The target is a SUEL-type lectin domain-containing protein from Percomorphaceae, and the binder is an 83-residue minibinder.

Target sequence: RSVACEQSFVNLQCGQVIFVHGADYGRHDPTTCSYGRPASQIQNVQCSSPTHKVAQSCDGKSSCAVKASNSVFGDPCVGTYKYLEVAYSCRCM

Starting binder sequence: QLFNFSSAKQKLYAPAMNEGEKRLKEAYEKAGGDSDKTFAEAIDITAEIYNSFKAKNPQITDKKEFAKVFSAYLEIHLDKLLQ

Computed backbone of the complex, before any changes:
């Protein structure tokens, strides 16, 4: 599992090949990426946007970077400080 | 590039887009160019304008389209300010 707060990058690194199992851009808990944020920006924990875009960008590569941003994924919940969660594995050749 | 909507939709969204740009610039100047403070304000500014737009335009059925484009538009503008 890799997590990037909104406006930062998820950086995936494998010695061989990345396989993305799933990704979601949103917020599912009040504590991830919460430091210094007002409660109004982190209290909506029902913010979900499952996405294939990380797999599309990263599968088959040994490394990749994806920006956790509204411009990449759209904004599933305006006013919420979001994060990108990626479940992935490294596949040996 | 920012917009690929019809003329009618561009006219409908433009006031909210223009207000967002103005308020983001004001937040940037008030924060003295601090990127973290500006971005924290940008989240609230985006939400306030989006909610005002929804309240003023209850007839619009595709509010998700506006939210996606509006947030992306303001993010691009914010990135330019923080350069």
């Amino acid at each position: 599992r890799s997590v990037a707060c909104e406006q930062s990058f998820v950086n995936l690194q494998c010695g061989q090949v990345i396989f993305v199992h799933g990704a979601d851009y949103g917020r599912h808990d009040p504590t991830t990426c919460s430091y210094g944020r007002p409660a109004s920006q982190i209290q909506n924990v029902q913010c979900s946007s499952p996405t294939h875009k990380v797999a599309q960008s990263c599968d088959g590569k040994s490394s990749c970077a994806v920006k956790a941003s509204n411009s990449v994924f759209g904004d599933p919940c305006v006013g919420t400080y979001k994060y990108l969660e990626v479940a992935y594995s490294c596949r040996c050749m | 590039q920012l917009f690929n909507f019809s003329s009618a939709k561009q006219k409908l969204y433009a006031p909210a887009m223009n207000e967002g740009e103005k308020r983001l610039k004001e937040a940037y100047e008030k924060a003295g160019g601090d990127s973290d403070k500006t971005f924290a304000e940008a989240i609230d500014i985006t939400a306030e304008i989006y909610n005002s737009f929804k309240a003023k335009n209850p007839q619009i059925t595709d509010k998700k389209e506006f939210a996606k484009v509006f947030s992306a538009y303001l993010e691009i503008h914010l990135d330019k300010l923080l350069q």

Nothing here was measured in a lab: the structures are computed, and each effect was called from how a structure prediction model scored the interface.

## Mutant 1: D44F and D79L

This mutant joined two swaps in the binder, D44F in helix 2 and D79L in helix 3. Predicted binding was much weaker, so the parent sequence stayed as it was. In the parent, D44 hydrogen-bonded to the target's Q41, while D79 hydrogen-bonded to the target's Q7 and formed a salt bridge with its K67. The mutant could not be placed reliably on the target, so its own contacts can't be read. Both swaps put a greasy side chain where a charged one had polar partners, which probably hurt, but the pair doesn't show which swap mattered more.

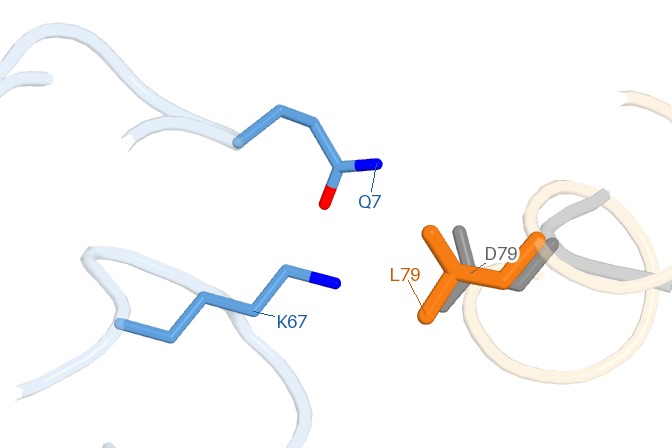
D79L laid onto the parent pose, with the old side chain in gray, the new one in orange, and target residues Q7 and K67 in blue. Each close-up shows one of several predicted models, with close polar atoms joined by dashes; the discussion ignores those that don't recur across predictions.

## Mutant 2: F39V

The swap was F39V, in helix 2 of the binder, and predicted binding was weaker. The parent sequence was kept. F39 had packed its aromatic ring against the target's E6, Q7 and Y81. V39 made only slight contact with Q7, R37 and Y81. Elsewhere the binder picked up new contacts: D36 formed a salt bridge and a backbone hydrogen bond with the target's R37, and E75 packed against Q7. These did not make up the difference in the prediction, likely because valine is too small to cover the surface that phenylalanine had filled.

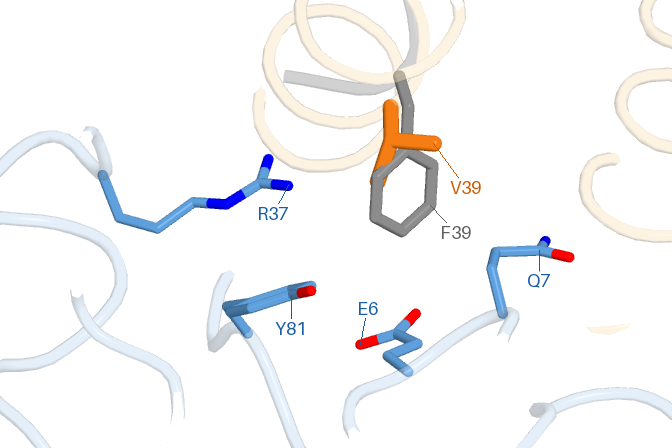
F39V, with target residues E6, Q7, R37 and Y81.

## Mutant 3: A47L

Here alanine gave way to a larger hydrophobic residue in helix 2, A47L. Predicted binding was much weaker, and the parent sequence was unchanged. A47 sat against V78, in a loop of the target. Leucine is just as happy beside a valine, so polarity is not the obvious problem. Size is the likelier one: the helix may sit too close to the target here for a longer side chain. That remains an inference, since the model gave no dependable position for the mutant.

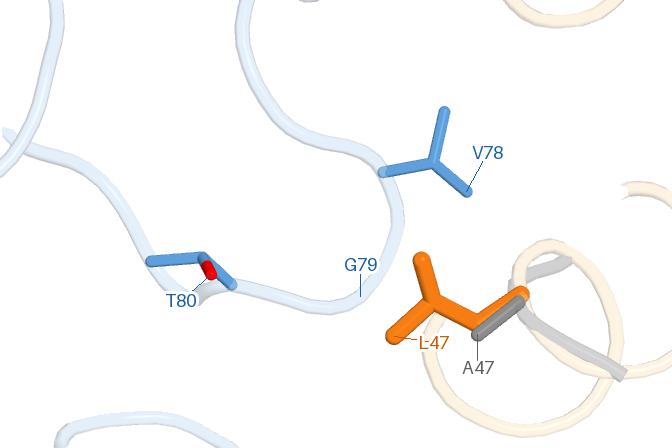
A47L laid onto the parent pose, with target residues V78, G79 and T80.

## Mutant 4: Y50L

The swap was Y50L, further along the same face of helix 2. It left predicted binding much weaker, and the parent sequence stayed. Y50 had packed against the target's V78, the same residue that A47 touched. Leucine is hydrophobic too, but it has neither the aromatic ring nor the hydroxyl of tyrosine, and losing one or both may have cost the contact. With no trustworthy pose for the mutant, the contacts can't say which.

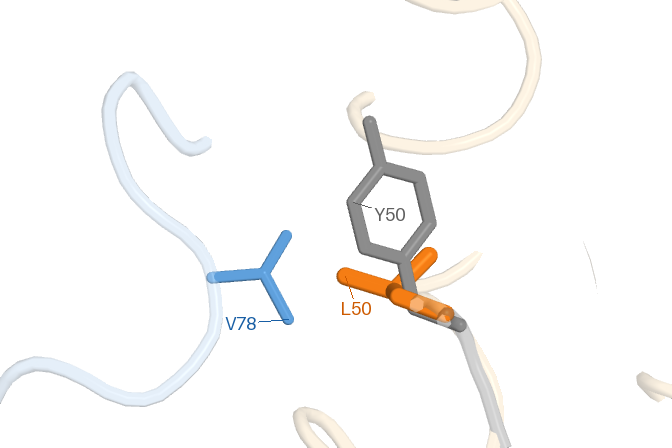
Y50L laid onto the parent pose, with target residue V78.

## Mutant 5: D44L and A47N

Two helix 2 swaps were made together, D44L and A47N. Predicted binding was again much weaker, and neither swap was carried forward. D44 had hydrogen-bonded to the target's Q41, and A47 had packed against V78. Leucine can't replace aspartate's polar contact, while asparagine is both larger and more polar than the alanine beside V78. Either change could plausibly do harm, but the two were not separated, and the mutant's placement was too uncertain to help.

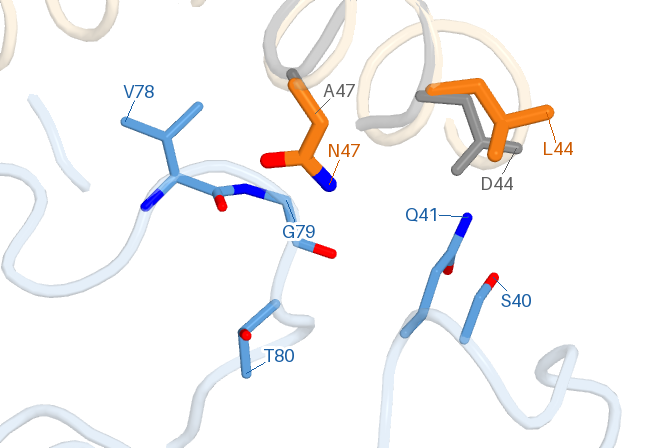
D44L and A47N laid onto the parent pose, with target residues S40, Q41, V78, G79 and T80.

## Mutant 6: A40T

The swap was A40T, in helix 2 of the binder. Predicted binding was stronger, so T40 was carried into the parent sequence. A40 had offered the target only a hydrogen bond from its backbone to Q41. T40 kept that bond and added a hydrogen bond to R37 and packing against P38, both in a target loop. Nearby, the binder's D36 now formed a salt bridge with R37. Threonine probably suits this spot because it is still small but has both a hydroxyl and a methyl group, one for a polar neighbor and one for a greasy neighbor.

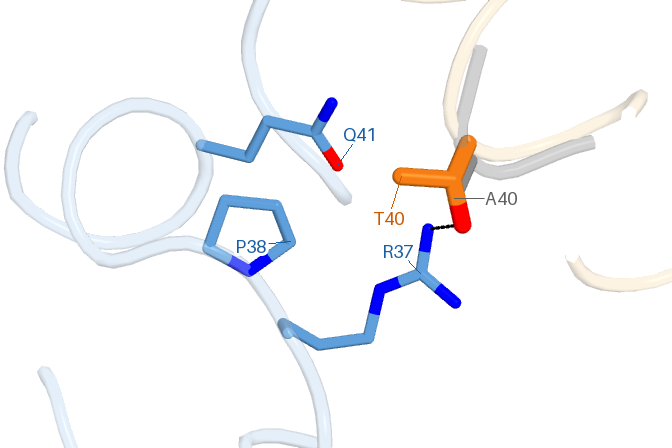
A40T, with target residues R37, P38 and Q41.

## Mutant 7: A47L

A47L was made again, this time on the parent sequence carrying T40. Predicted binding was much weaker, as it had been on the earlier background, and A47 was retained. The contact at stake was the same, alanine against the target's V78, and once more the mutant had no reliable pose. The new threonine one turn or so away did not make the larger side chain acceptable, which fits the idea that space is short here.

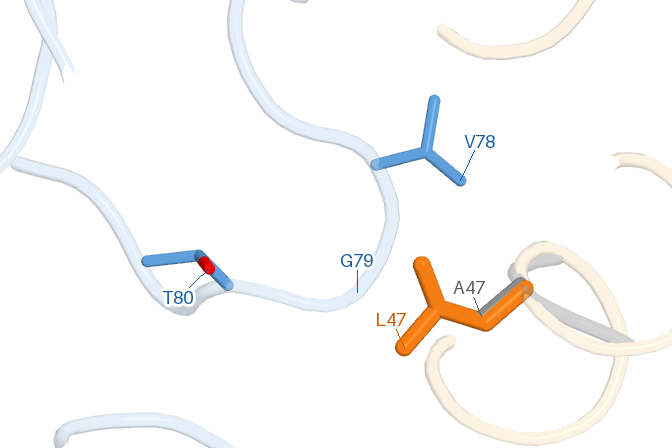
A47L laid onto the pose of the parent with T40, with target residues V78, G79 and T80.

## Mutant 8: Y50L

Y50L was also repeated on the T40 background. The result was much weaker predicted binding, and Y50 stayed in the parent sequence. Tyrosine's packing against the target's V78 was still the only contact listed for this position. Leucine's lack of a ring and hydroxyl remains the simplest explanation, though the mutant's uncertain placement leaves it untested.

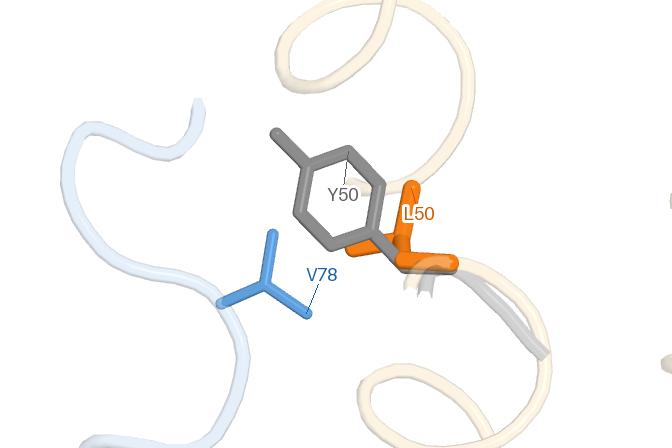
Y50L laid onto the pose of the parent with T40, with target residue V78.

## Mutant 9: S71N and E75N

Two swaps in helix 3 of the binder were combined, S71N and E75N. Predicted binding was much weaker, and both original residues stayed. S71 had packed against the target's N70 and D75 and hydrogen-bonded to D75. E75 had packed against S69 and N70, with hydrogen bonds to S69 and S71 and to the backbone of N70 and S71. It also sat near the target's E6, a like charge that might seem worth removing. Asparagine is shorter than glutamate and uncharged, so it may not have sustained that bonding network, but S71N could equally be to blame. The model settled on no clear pose.

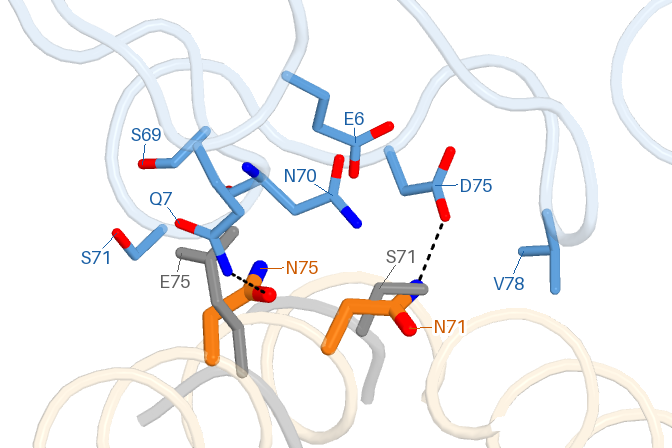
S71N and E75N, with target residues E6, Q7, S69, N70, S71, D75 and V78.

## Mutant 10: F39L

The swap was F39L, at the helix 2 position where valine had been tried. Predicted binding was weaker, and F39 was kept. L39 still packed against the target's Q7 and Y81 but lost E6, and A47 no longer packed against V78. Leucine is larger than valine yet still lacks an aromatic ring, so the position seems to favor phenylalanine's broad, flat surface.

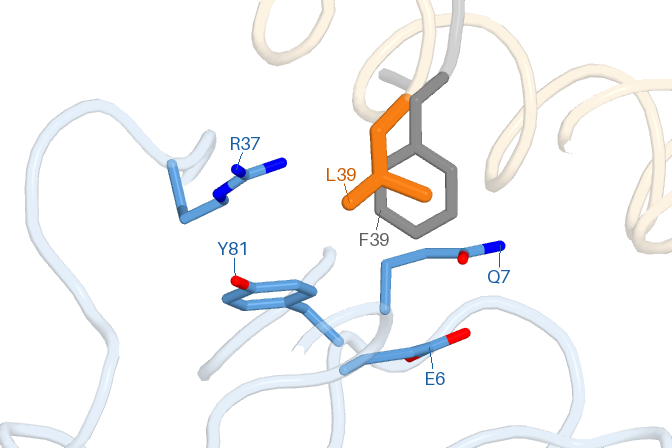
F39L, with target residues E6, Q7, R37 and Y81.

## Mutant 11: I43V and A72F

This mutant paired I43V in helix 2 with A72F in helix 3. Predicted binding was weaker, and the parent sequence did not change. I43 had packed against the target's Q41, G79 and Y81; V43 kept the first two and lost Y81. A72 had packed against the target's S71, and F72 did the same despite its much greater size. The shorter valine offers a plausible reason for the loss, but a bulky phenylalanine could also have strained the fit, and the two were not tested apart.

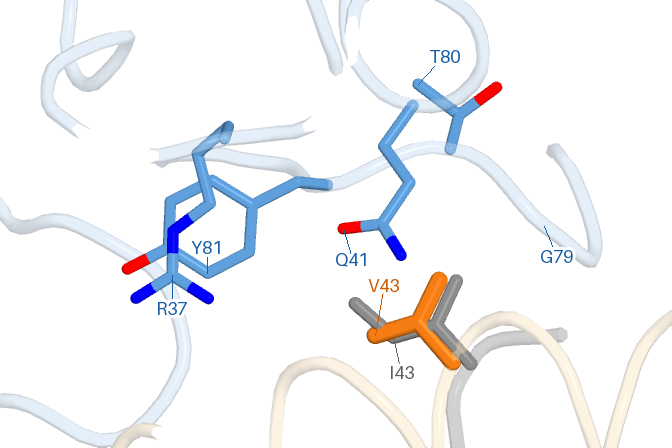
I43V, with target residues R37, Q41, G79, T80 and Y81.

## Mutant 12: D36L

The swap was D36L, near the start of helix 2. Predicted binding was much weaker, and D36 stayed. In the parent sequence with T40, D36 formed a salt bridge with the target's R37. L36 only grazed that arginine, and A47 also lost its packing against V78. An uncharged side chain can't pair with arginine's positive charge, which probably accounts for at least part of the effect.

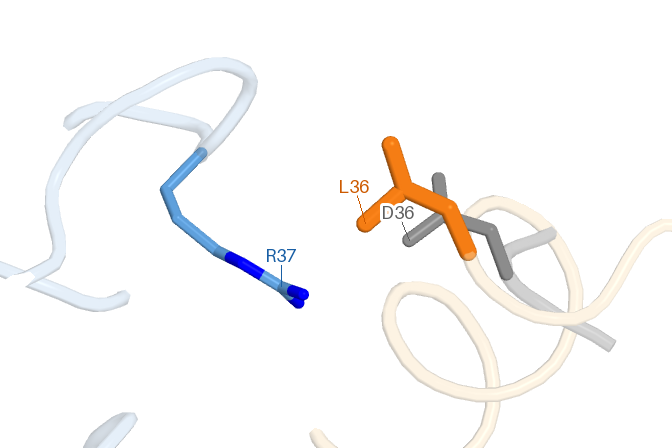
D36L, with target residue R37.

## Mutant 13: S71R and E75Q

Helix 3 was changed at the same two positions as before, now with S71R and E75Q. Predicted binding was much weaker, and S71 and E75 were retained. Arginine might have been expected to pair with the target's D75, but it is far larger than the serine that packed and hydrogen-bonded there. Glutamine is close to glutamate in size but lacks its charge. Either could have upset this patch, and the lack of a reliable pose leaves the cause open.

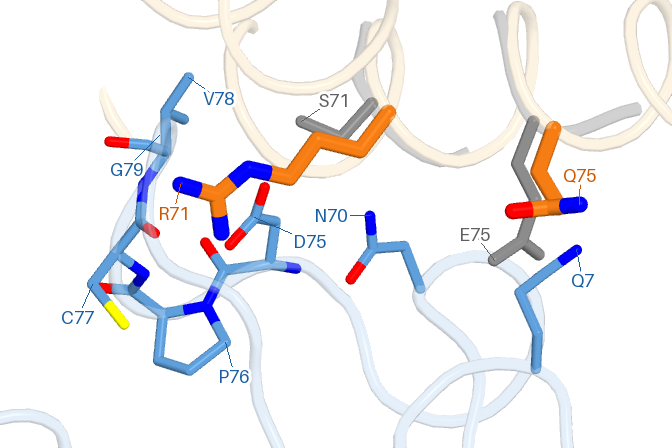
S71R and E75Q laid onto the parent pose, with target residues Q7, N70, D75, P76, C77, V78 and G79.

## Mutant 14: F5L and D79E

This mutant combined F5L, in a loop of the binder, with D79E in helix 3. Predicted binding was stronger, and both swaps joined the parent sequence. Residue 5 had no steady contact with the target before or after. E79 kept the salt bridge with the target's K67 but lost D79's hydrogen bond to Q7, while E75 gained one to Q7. Keeping the negative charge opposite lysine is consistent with the result, but the gain can't be assigned to either swap.

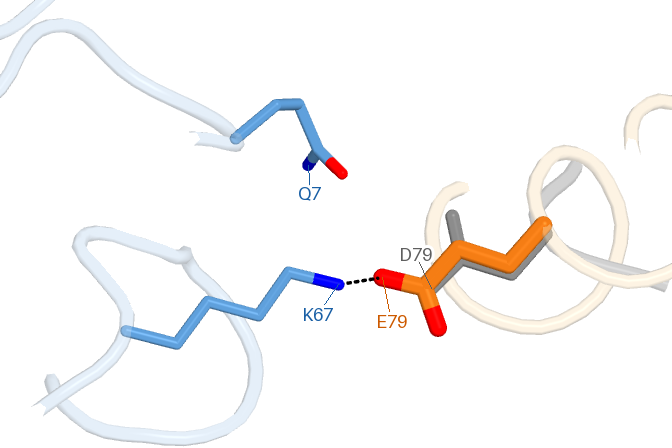
D79E, with target residues Q7 and K67.

## Mutant 15: Y50F and S71Q

Y50F in helix 2 was joined with S71Q in helix 3. Predicted binding was much weaker, and neither swap was kept. Y50F preserves the ring that packed against the target's V78 and removes only the hydroxyl. S71Q replaces a small side chain, which touched N70 and D75, with a longer one. The bulkier glutamine may have been the greater burden, but without a dependable pose or separate mutants that is a guess.

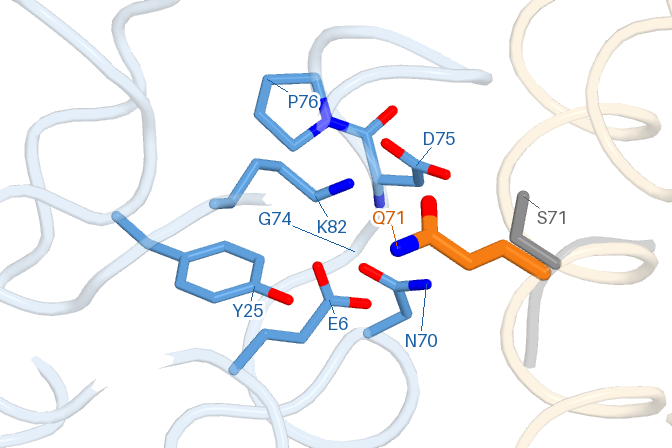
S71Q laid onto the parent pose, with target residues E6, Y25, N70, G74, D75, P76 and K82.

## Mutant 16: K54L

The swap was K54L, toward the end of helix 2. Predicted binding was stronger, and L54 was carried forward. Neither the lysine nor the leucine had a steady contact with the target, so the interface contacts don't explain the gain. An effect within the binder itself is possible, but nothing here shows it.

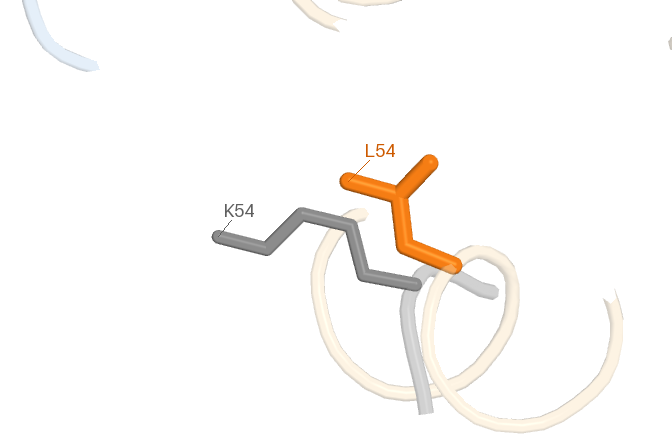
K54L, with no target residue close enough to be drawn.

## The final sequence

The best design was the last parent sequence, carrying A40T, F5L, D79E and K54L. Its predicted binding was much stronger than that of the starting sequence, and its pose was predicted with confidence.

Final binder sequence: QLFNLSSAKQKLYAPAMNEGEKRLKEAYEKAGGDSDKTFTEAIDITAEIYNSFLAKNPQITDKKEFAKVFSAYLEIHLEKLLQ

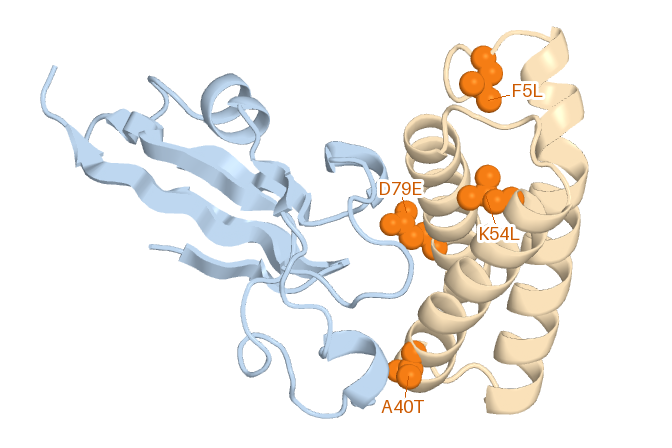
The whole final complex, with the target in pale blue, the binder in pale orange, and the side chains that differ from the start as orange spheres.

## What this target favors in a binder

The predictions favor a helix 2 with a mostly hydrophobic face and polar residues at chosen points. Position 39 needs a large aromatic side chain against E6, Q7 and Y81; valine and leucine both fell short. Position 47 should stay small beside V78, and position 50 is best left as tyrosine. Threonine at 40 suits R37 and P38. Isoleucine at 43 and aspartate at 44 look worth keeping, though their replacements were tested only alongside other swaps. Aspartate at 36 also deserves keeping: leucine did badly there, even though the salt bridge with R37 is not among the final contacts.

On helix 3, the predictions favor a small serine at 71 near N70 and D75, and a glutamate at 75 that bonds around N70 and S71 despite the nearby E6. Every swap at these two positions came with another, so that advice is tentative. Position 79 seems to call for a negative charge facing K67. The main things to avoid are extra bulk beside V78 and greasy side chains in place of the acidic ones.